Scientist: The target is a bacterial ssDNA-binding protein of the PC4/YdbC family, possibly just one domain of it, and the starting design is a 92-residue minibinder.

Target sequence: MAKDFEYEILEQLGEFSNNGRGMVKEVNVISWNGADGKVDIRNWKEDHSRMGKGISLTHAEARKLRDLLNDIDLGSDDESSEDEEI

Starting design: SIAEAISVIALNGNTRQLEREFAKVGMRMVRVTEDGQEVFYVFLPDGTVLRVYREDENYIVEHRGEEIADVFQLNDDIAVAKIDGRLYQYDL

Structure prediction before any mutation:
């Protein structure tokens, strides 16, 4: 049975990917149906008119994810290993 | 009803069961290819015909050439339909 659904973006943390077709991957803090905000990672239209599938994390889950990601050597932004200036 | 058809799409859109689930509520789904894109026509018992296709990860539902719903899966537990600017939640 369908229910009314509402959300509010409490904080926009930033985008980290753009697919060139008007969709962007974003990290936001979102309140779903008036609940306490969760860290949210998903695709969006740039004007936020459409949501893609994503994942919502409690603060504890987000902290754990942060720690796990910090343990990975992700290198620089491209496949060139080292072209930075010393 | 159109609302029932949208509910079937929302609850079953990420399964291979759409045609079967439509049949359970007396609706017939016909799959065709239009200009290289897969399109679904859904025939309701009252004669209403809906045109349904995928855009990105969403199902777009059209009636008489106009978009009437945008249906997508929010996460593994929830699907959402946007109907006339309002959002409706379906628990999966």
């Amino acid at each position: 049975m369908a229910k009314d659904f509402e959300y509010e973006i409490l904080e926009q943390l930033g985008e980290f990917s753009n697919n060139g077709r008007g969709m962007v991957k974003e990290v936001n803090v979102i309140s779903w149906n008036g609940a306490d905000g969760k860290v949210d990672i998903r695709n969006w239209k740039e004007d936020h008119s459409r949501m893609g599938k994503g994942i919502s994390l409690t603060h504890a889950e987000a902290r754990k994810l942060r720690d796990l990601l910090n343990d990975i050597d992700l290198g620089s932004d491209d496949e060139s290993s080292e072209d930075e200036e010393i | 009803s159109i609302a029932e058809a949208i509910s079937v799409i929302a609850l079953n859109g990420n399964t291979r069961q759409l045609e079967r689930e439509f049949a359970k509520v007396g609706m017939r789904m016909v799959r065709v290819t239009e200009d290289g894109q897969e399109v679904f026509y859904v025939f309701l018992p009252d004669g209403t015909v809906l045109r349904v296709y995928r855009e990105d990860e969403n199902y777009i539902v059209e009636h008489r050439g106009e978009e009437i719903a945008d249906v997508f899966q929010l996460n593994d537990d929830i699907a959402v339909a946007k109907i006339d600017g309002r959002l409706y939640q379906y628990d999966l």

How does the binder sit?

Colleague: The structures and outcomes here are all computed predictions about the interface, not measurements. The binder's strand from Leu87 to Asp91 runs along the target's N-terminus, pairing backbones with Lys3 and Phe5. Binder Leu74 lies against target Phe5, Trp32 and Arg42, and binder Phe72 against Met51. Acidic binder residues form salt bridges with the target's Lys3, Arg50 and Lys53.

Scientist: That design is our baseline, and the first candidate has the mutations Leu87→Ile and Gln89→His. Leu87 rests on target Phe5 and Tyr7, while Gln89 touches Lys3 and Phe5 and hydrogen-bonds to Asn33. Both share in the backbone pairing. Does the binder stick better?

Colleague: No, predicted binding is worse, and no reliable pose emerges. A branched isoleucine or a rigid histidine might disturb the paired strand, but I cannot separate their effects.

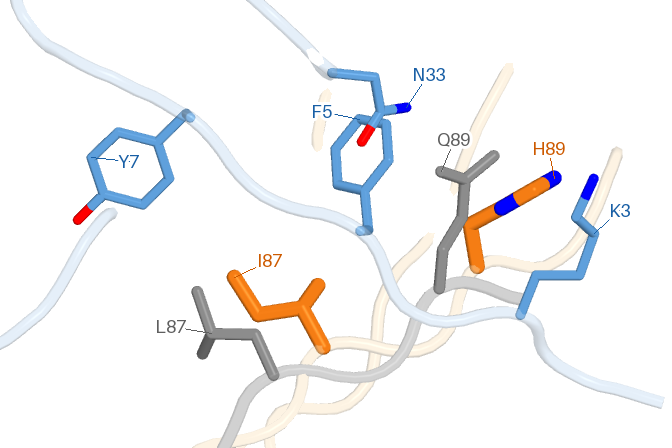
Leu87→Ile and Gln89→His near target Lys3, Phe5, Tyr7 and Asn33, with old side chains gray, new ones orange and target residues blue. Here and below, any dashes link polar atoms that lie close in one sampled model; the description keeps to bonds found in a majority of the models.

Scientist: Binder Glu55 forms a salt bridge with target Arg50, and binder Tyr90 contacts Ala2. Would you expect Glu55→Ile with Tyr90→Trp to help engagement?

Colleague: No, predicted engagement is about the same, so the baseline stays. Ile55 only grazes Arg50, while Trp90 reaches Met1 as well as Ala2. Elsewhere, binder Asn58 gains a hydrogen bond to the Met51 backbone, but Asp76 loses its salt bridge to target Lys53, among other shifts. Gains and losses may cancel.

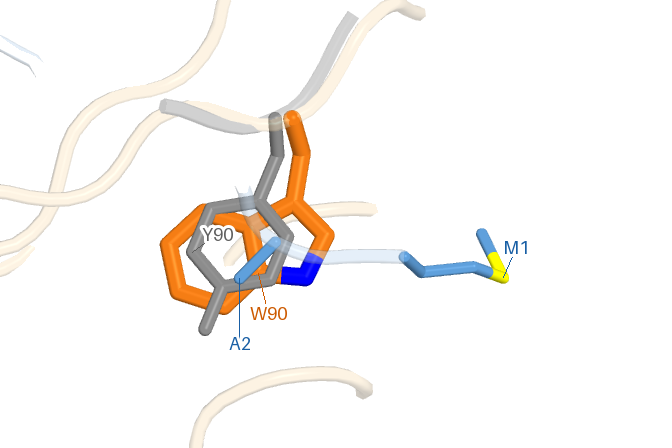
Tyr90→Trp beside target Met1 and Ala2.

Scientist: Besides its packing on target Phe5, Trp32 and Arg42, binder Leu74 hydrogen-bonds through its backbone to Arg42 and Gly54. Might Leu74→Val bind more poorly?

Colleague: No, it is predicted to bind better, and it becomes the baseline. Val74 keeps those hydrogen bonds and now nestles against Trp32 and Met51. Valine suits strands, and its compact shape probably fits this hydrophobic spot more neatly.

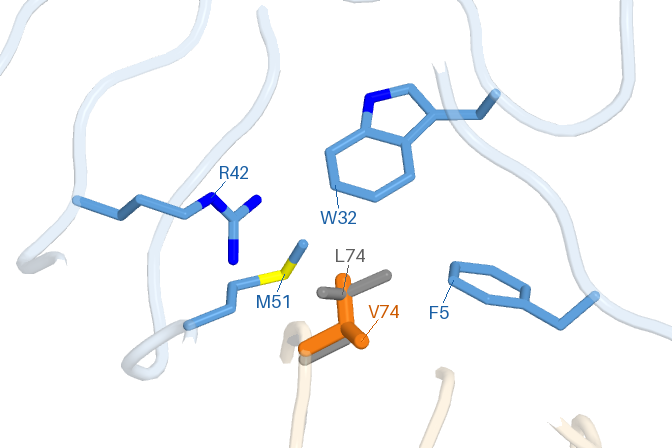
Leu74→Val among target Phe5, Trp32, Arg42 and Met51.

Scientist: Binder Val80, on the next strand, leans on target Phe5. How does Val80→Leu change binding?

Colleague: It severely erodes predicted binding, leaving no trustworthy pose. Leucine is still hydrophobic but reaches farther, so I suspect there is little spare room beside Phe5.

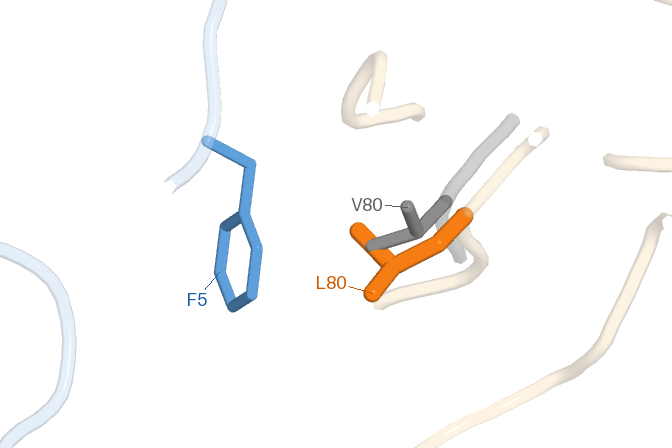
Val80→Leu next to target Phe5.

Scientist: The next candidate combines Val80→Met, at that same Phe5 contact, with Ile60→Asp, where the binder's isoleucine just brushes target Arg50. Is binding lower or higher?

Colleague: Far lower in the prediction, with the placement uncertain. Methionine may crowd Phe5, as I suspect leucine does, and a charge in place of Ile60 could unsettle the binder's sheet. Either could be responsible.

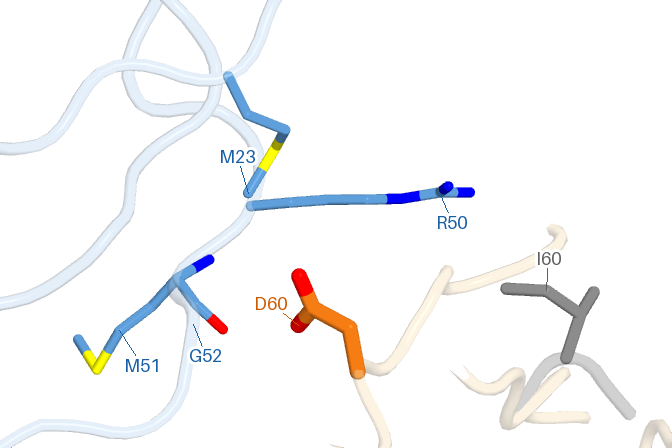
Ile60→Asp, with the variant overlaid on the earlier design's pose, near target Met23, Arg50, Met51 and Gly52.

Scientist: Binder Gln89 lies against target Lys3 and Phe5 and hydrogen-bonds to Asn33. What does Gln89→Met alone do to affinity?

Colleague: Predicted affinity falls sharply, and the complex has no dependable pose. Methionine is similar in size but lacks the amide, which suggests that glutamine's polar tip matters here.

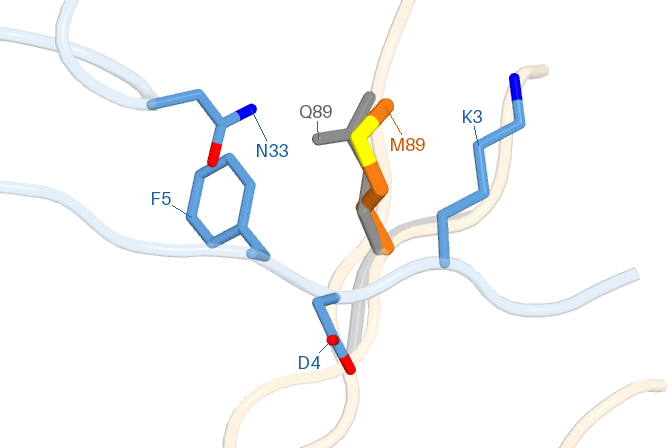
Gln89→Met near target Lys3, Asp4, Phe5 and Asn33.

Scientist: The baseline's Val74 sits against target Trp32 and Met51. Does Val74→Ala make the binder stick better?

Colleague: No, predicted binding is much worse. Ala74 keeps the backbone hydrogen bonds but loses the side-chain packing. The salt bridge from binder Asp56 to Arg50 goes too, as does the bond from Gln89 to Asn33. Alanine probably leaves the site underfilled, so valine's advantage over leucine is more than smallness.

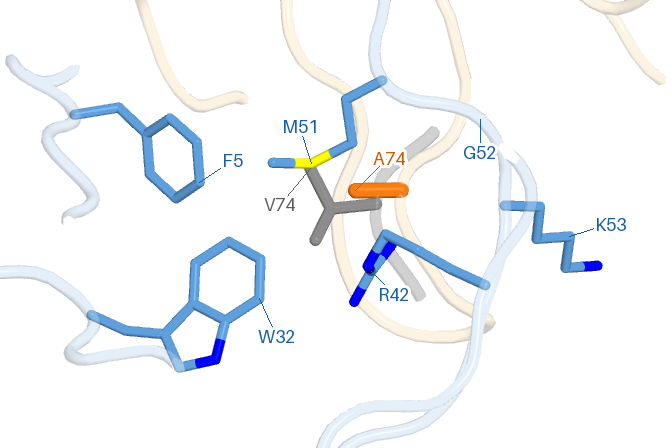
Val74→Ala amid target Phe5, Trp32, Arg42, Met51, Gly52 and Lys53.

Scientist: Its neighbor in the binder, Asn75, makes only glancing contact with target Lys53 and Gly54. Would you expect Asn75→Gln to help?

Colleague: No, it is expected to hinder engagement. Gln75 skims Trp32 and Ser56 instead. Binder Val74 loses its backbone bond to Gly54, and Asp56 its salt bridge to Arg50. The longer side chain may nudge the strand out of position.

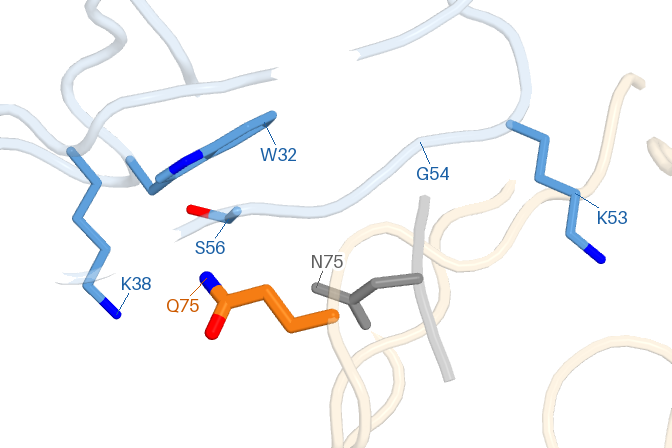
Asn75→Gln with target Trp32, Lys38, Lys53, Gly54 and Ser56.

Scientist: Binder Asn58 now lightly touches target Arg50 and Met51, and Val74 contacts Trp32 and Met51. Might Asn58→Met with Val74→Tyr bind more poorly?

Colleague: Yes, far poorer binding is expected, without a credible pose. Tyrosine may be too bulky for a site that favors valine over leucine, though Met58 could contribute.

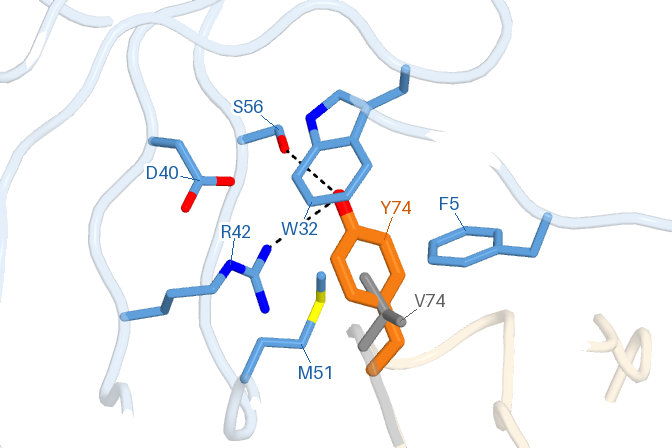
Val74→Tyr among target Phe5, Trp32, Asp40, Arg42, Met51 and Ser56.

Scientist: Back to binder Glu55 and its salt bridge with target Arg50. How does Glu55→Val change binding?

Colleague: It leaves predicted binding about as is, and we keep the glutamate. Val55 trades the salt bridge for packing against Arg50. That charge seems dispensable, perhaps because binder Asp56 and Asp70 also serve this arginine.

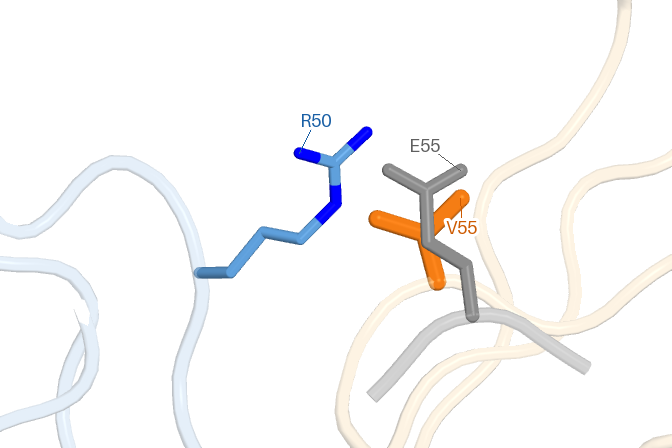
Glu55→Val beside target Arg50.

Scientist: Binder Asn14, in a loop, has no lasting target contact, and Asp70 forms a salt bridge with target Arg50. Is binding lower or higher after Asn14→Asp with Asp70→Glu?

Colleague: Higher, by prediction, and both mutations enter the baseline. Glu70 keeps the salt bridge, binder Asp56 and Asn58 settle against Arg50, and Asp14 still has no steady partner. Glutamate's reach may let the arginine sit better, or the added negative charge may suit this basic surface. Neither mutation can take the credit alone.

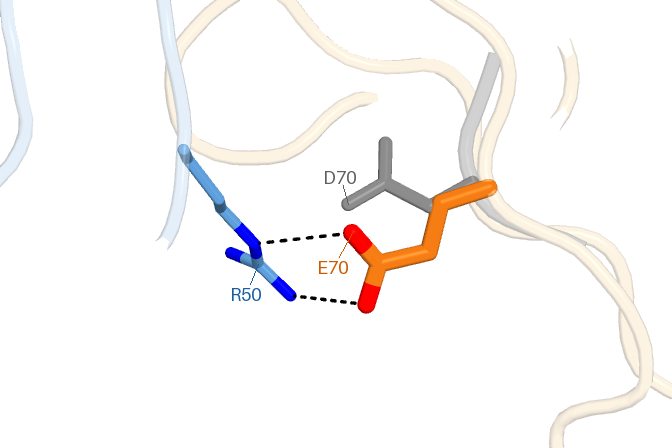
Asp70→Glu beside target Arg50.

Scientist: Binder Glu57, in a loop, hydrogen-bonds to target Asn43 and the backbone of Lys53. What does Glu57→Asp do to affinity?

Colleague: Predicted affinity decreases. Asp57 holds no steady contact with the target. The charge is unchanged, so the shorter side chain probably cannot reach those partners.

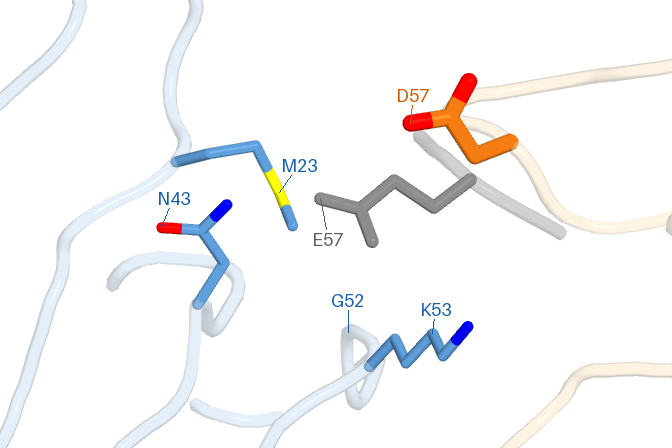
Glu57→Asp near target Met23, Asn43, Gly52 and Lys53.

Scientist: Binder Arg86 forms a salt bridge with target Asp4, and Gln89 still meets Lys3, Phe5 and Asn33. Does Arg86→His with Gln89→Tyr improve binding?

Colleague: No, it is predicted to make binding far worse, and the pose is unresolved. Histidine is shorter than arginine and mostly neutral, while tyrosine swaps a slim amide for a broad ring. The result fits a preference for Gln89, but does not isolate it.

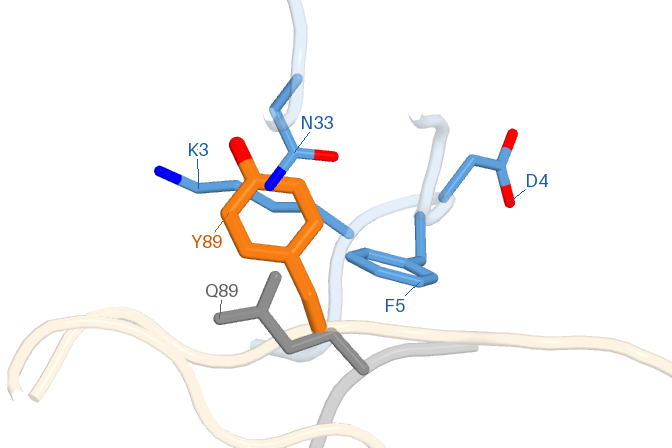
Gln89→Tyr near target Lys3, Asp4, Phe5 and Asn33.

Scientist: Return to binder Glu57, with its hydrogen bonds to target Asn43 and Lys53. Would you expect Glu57→Met to help?

Colleague: No, it should greatly hinder engagement in the model. Met57 finds no stable contact, and binder Asp56 stops packing against Arg50, although Glu70 starts to. Aspartate has the carboxylate and methionine the length, so this position appears to need both.

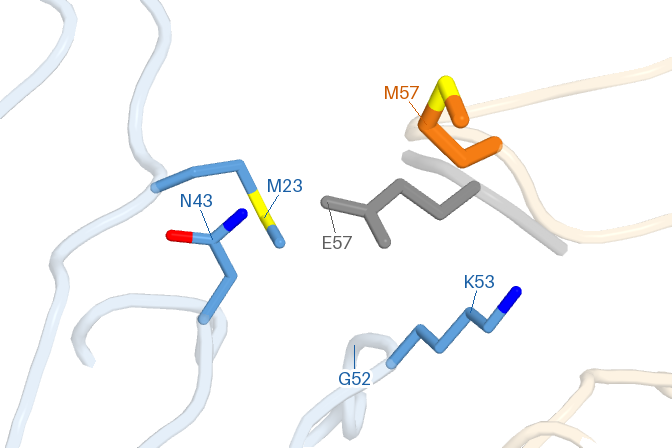
Glu57→Met near target Met23, Asn43, Gly52 and Lys53.

Scientist: Binder Tyr90 rests on target Ala2. Might Tyr90→Trp, this time on its own, bind more poorly?

Colleague: Yes, poorer binding is expected. Trp90 touches only Ala2. Binder Gln73 gains a hydrogen bond to Lys53, while Asp56 loses contact with Met23. These shifts do not clearly explain the decline. The earlier neutral result involves Ile55 and a different baseline, so it need not carry over.

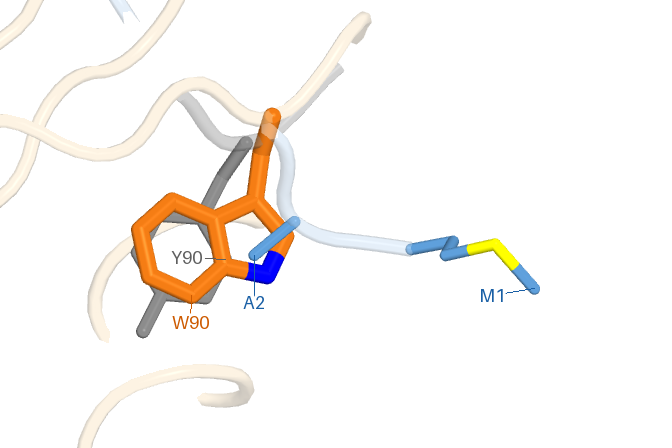
Tyr90→Trp alongside target Met1 and Ala2.

Scientist: Binder Asn58 lies against target Arg50. How does Asn58→His change binding?

Colleague: It boosts predicted binding and joins the baseline. His58 stays against Arg50 and adds a hydrogen bond to the Met51 backbone, while binder Glu57 gains contact with Met23. The imidazole ring probably helps by offering both a flat packing surface and a polar nitrogen.

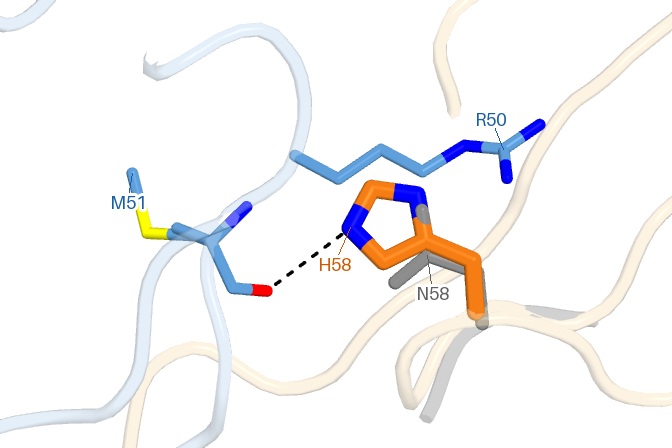
Asn58→His beside target Arg50 and Met51.

Scientist: Which design comes out best overall?

Colleague: That one, carrying Asn14→Asp, Asn58→His, Asp70→Glu and Leu74→Val. It is predicted to bind far better than the starting design, with a confidently modelled interface.

Final design: SIAEAISVIALNGDTRQLEREFAKVGMRMVRVTEDGQEVFYVFLPDGTVLRVYREDEHYIVEHRGEEIAEVFQVNDDIAVAKIDGRLYQYDL

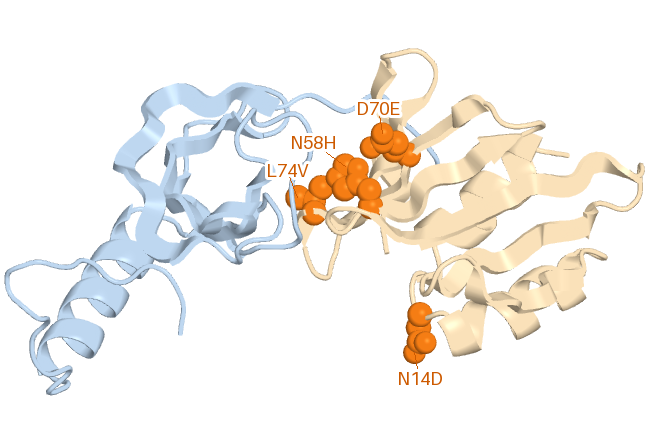
The final complex, with the target pale blue, the binder pale orange and side chains that differ from the start as orange spheres.

Scientist: So what does this target want from a binder?

Colleague: The predictions favor a strand paired with the target's N-terminus, with binder Leu87 against Phe5 and Tyr7, and the amide of Gln89 reaching Asn33. They favor compact hydrophobic residues nearby: Val80 against target Phe5, and Val74 against Trp32 and Met51 with its backbone bonds intact.

Around target Arg50 and Lys53, they favor acidic and polar partners. Binder Asp56 and Glu70 form salt bridges with Arg50, His58 packs against it while bonding to the Met51 backbone, and Glu57 reaches Asn43 and the Lys53 backbone. Binder position 55 is more forgiving.

They argue against shrinking binder position 74 to alanine, and probably against a large ring there. They also disfavor longer side chains at 75 or 80, tryptophan at 90, and giving up Glu57 or Gln89. Even conservative swaps can cost predicted binding, so reach and shape seem to matter as much as chemical class.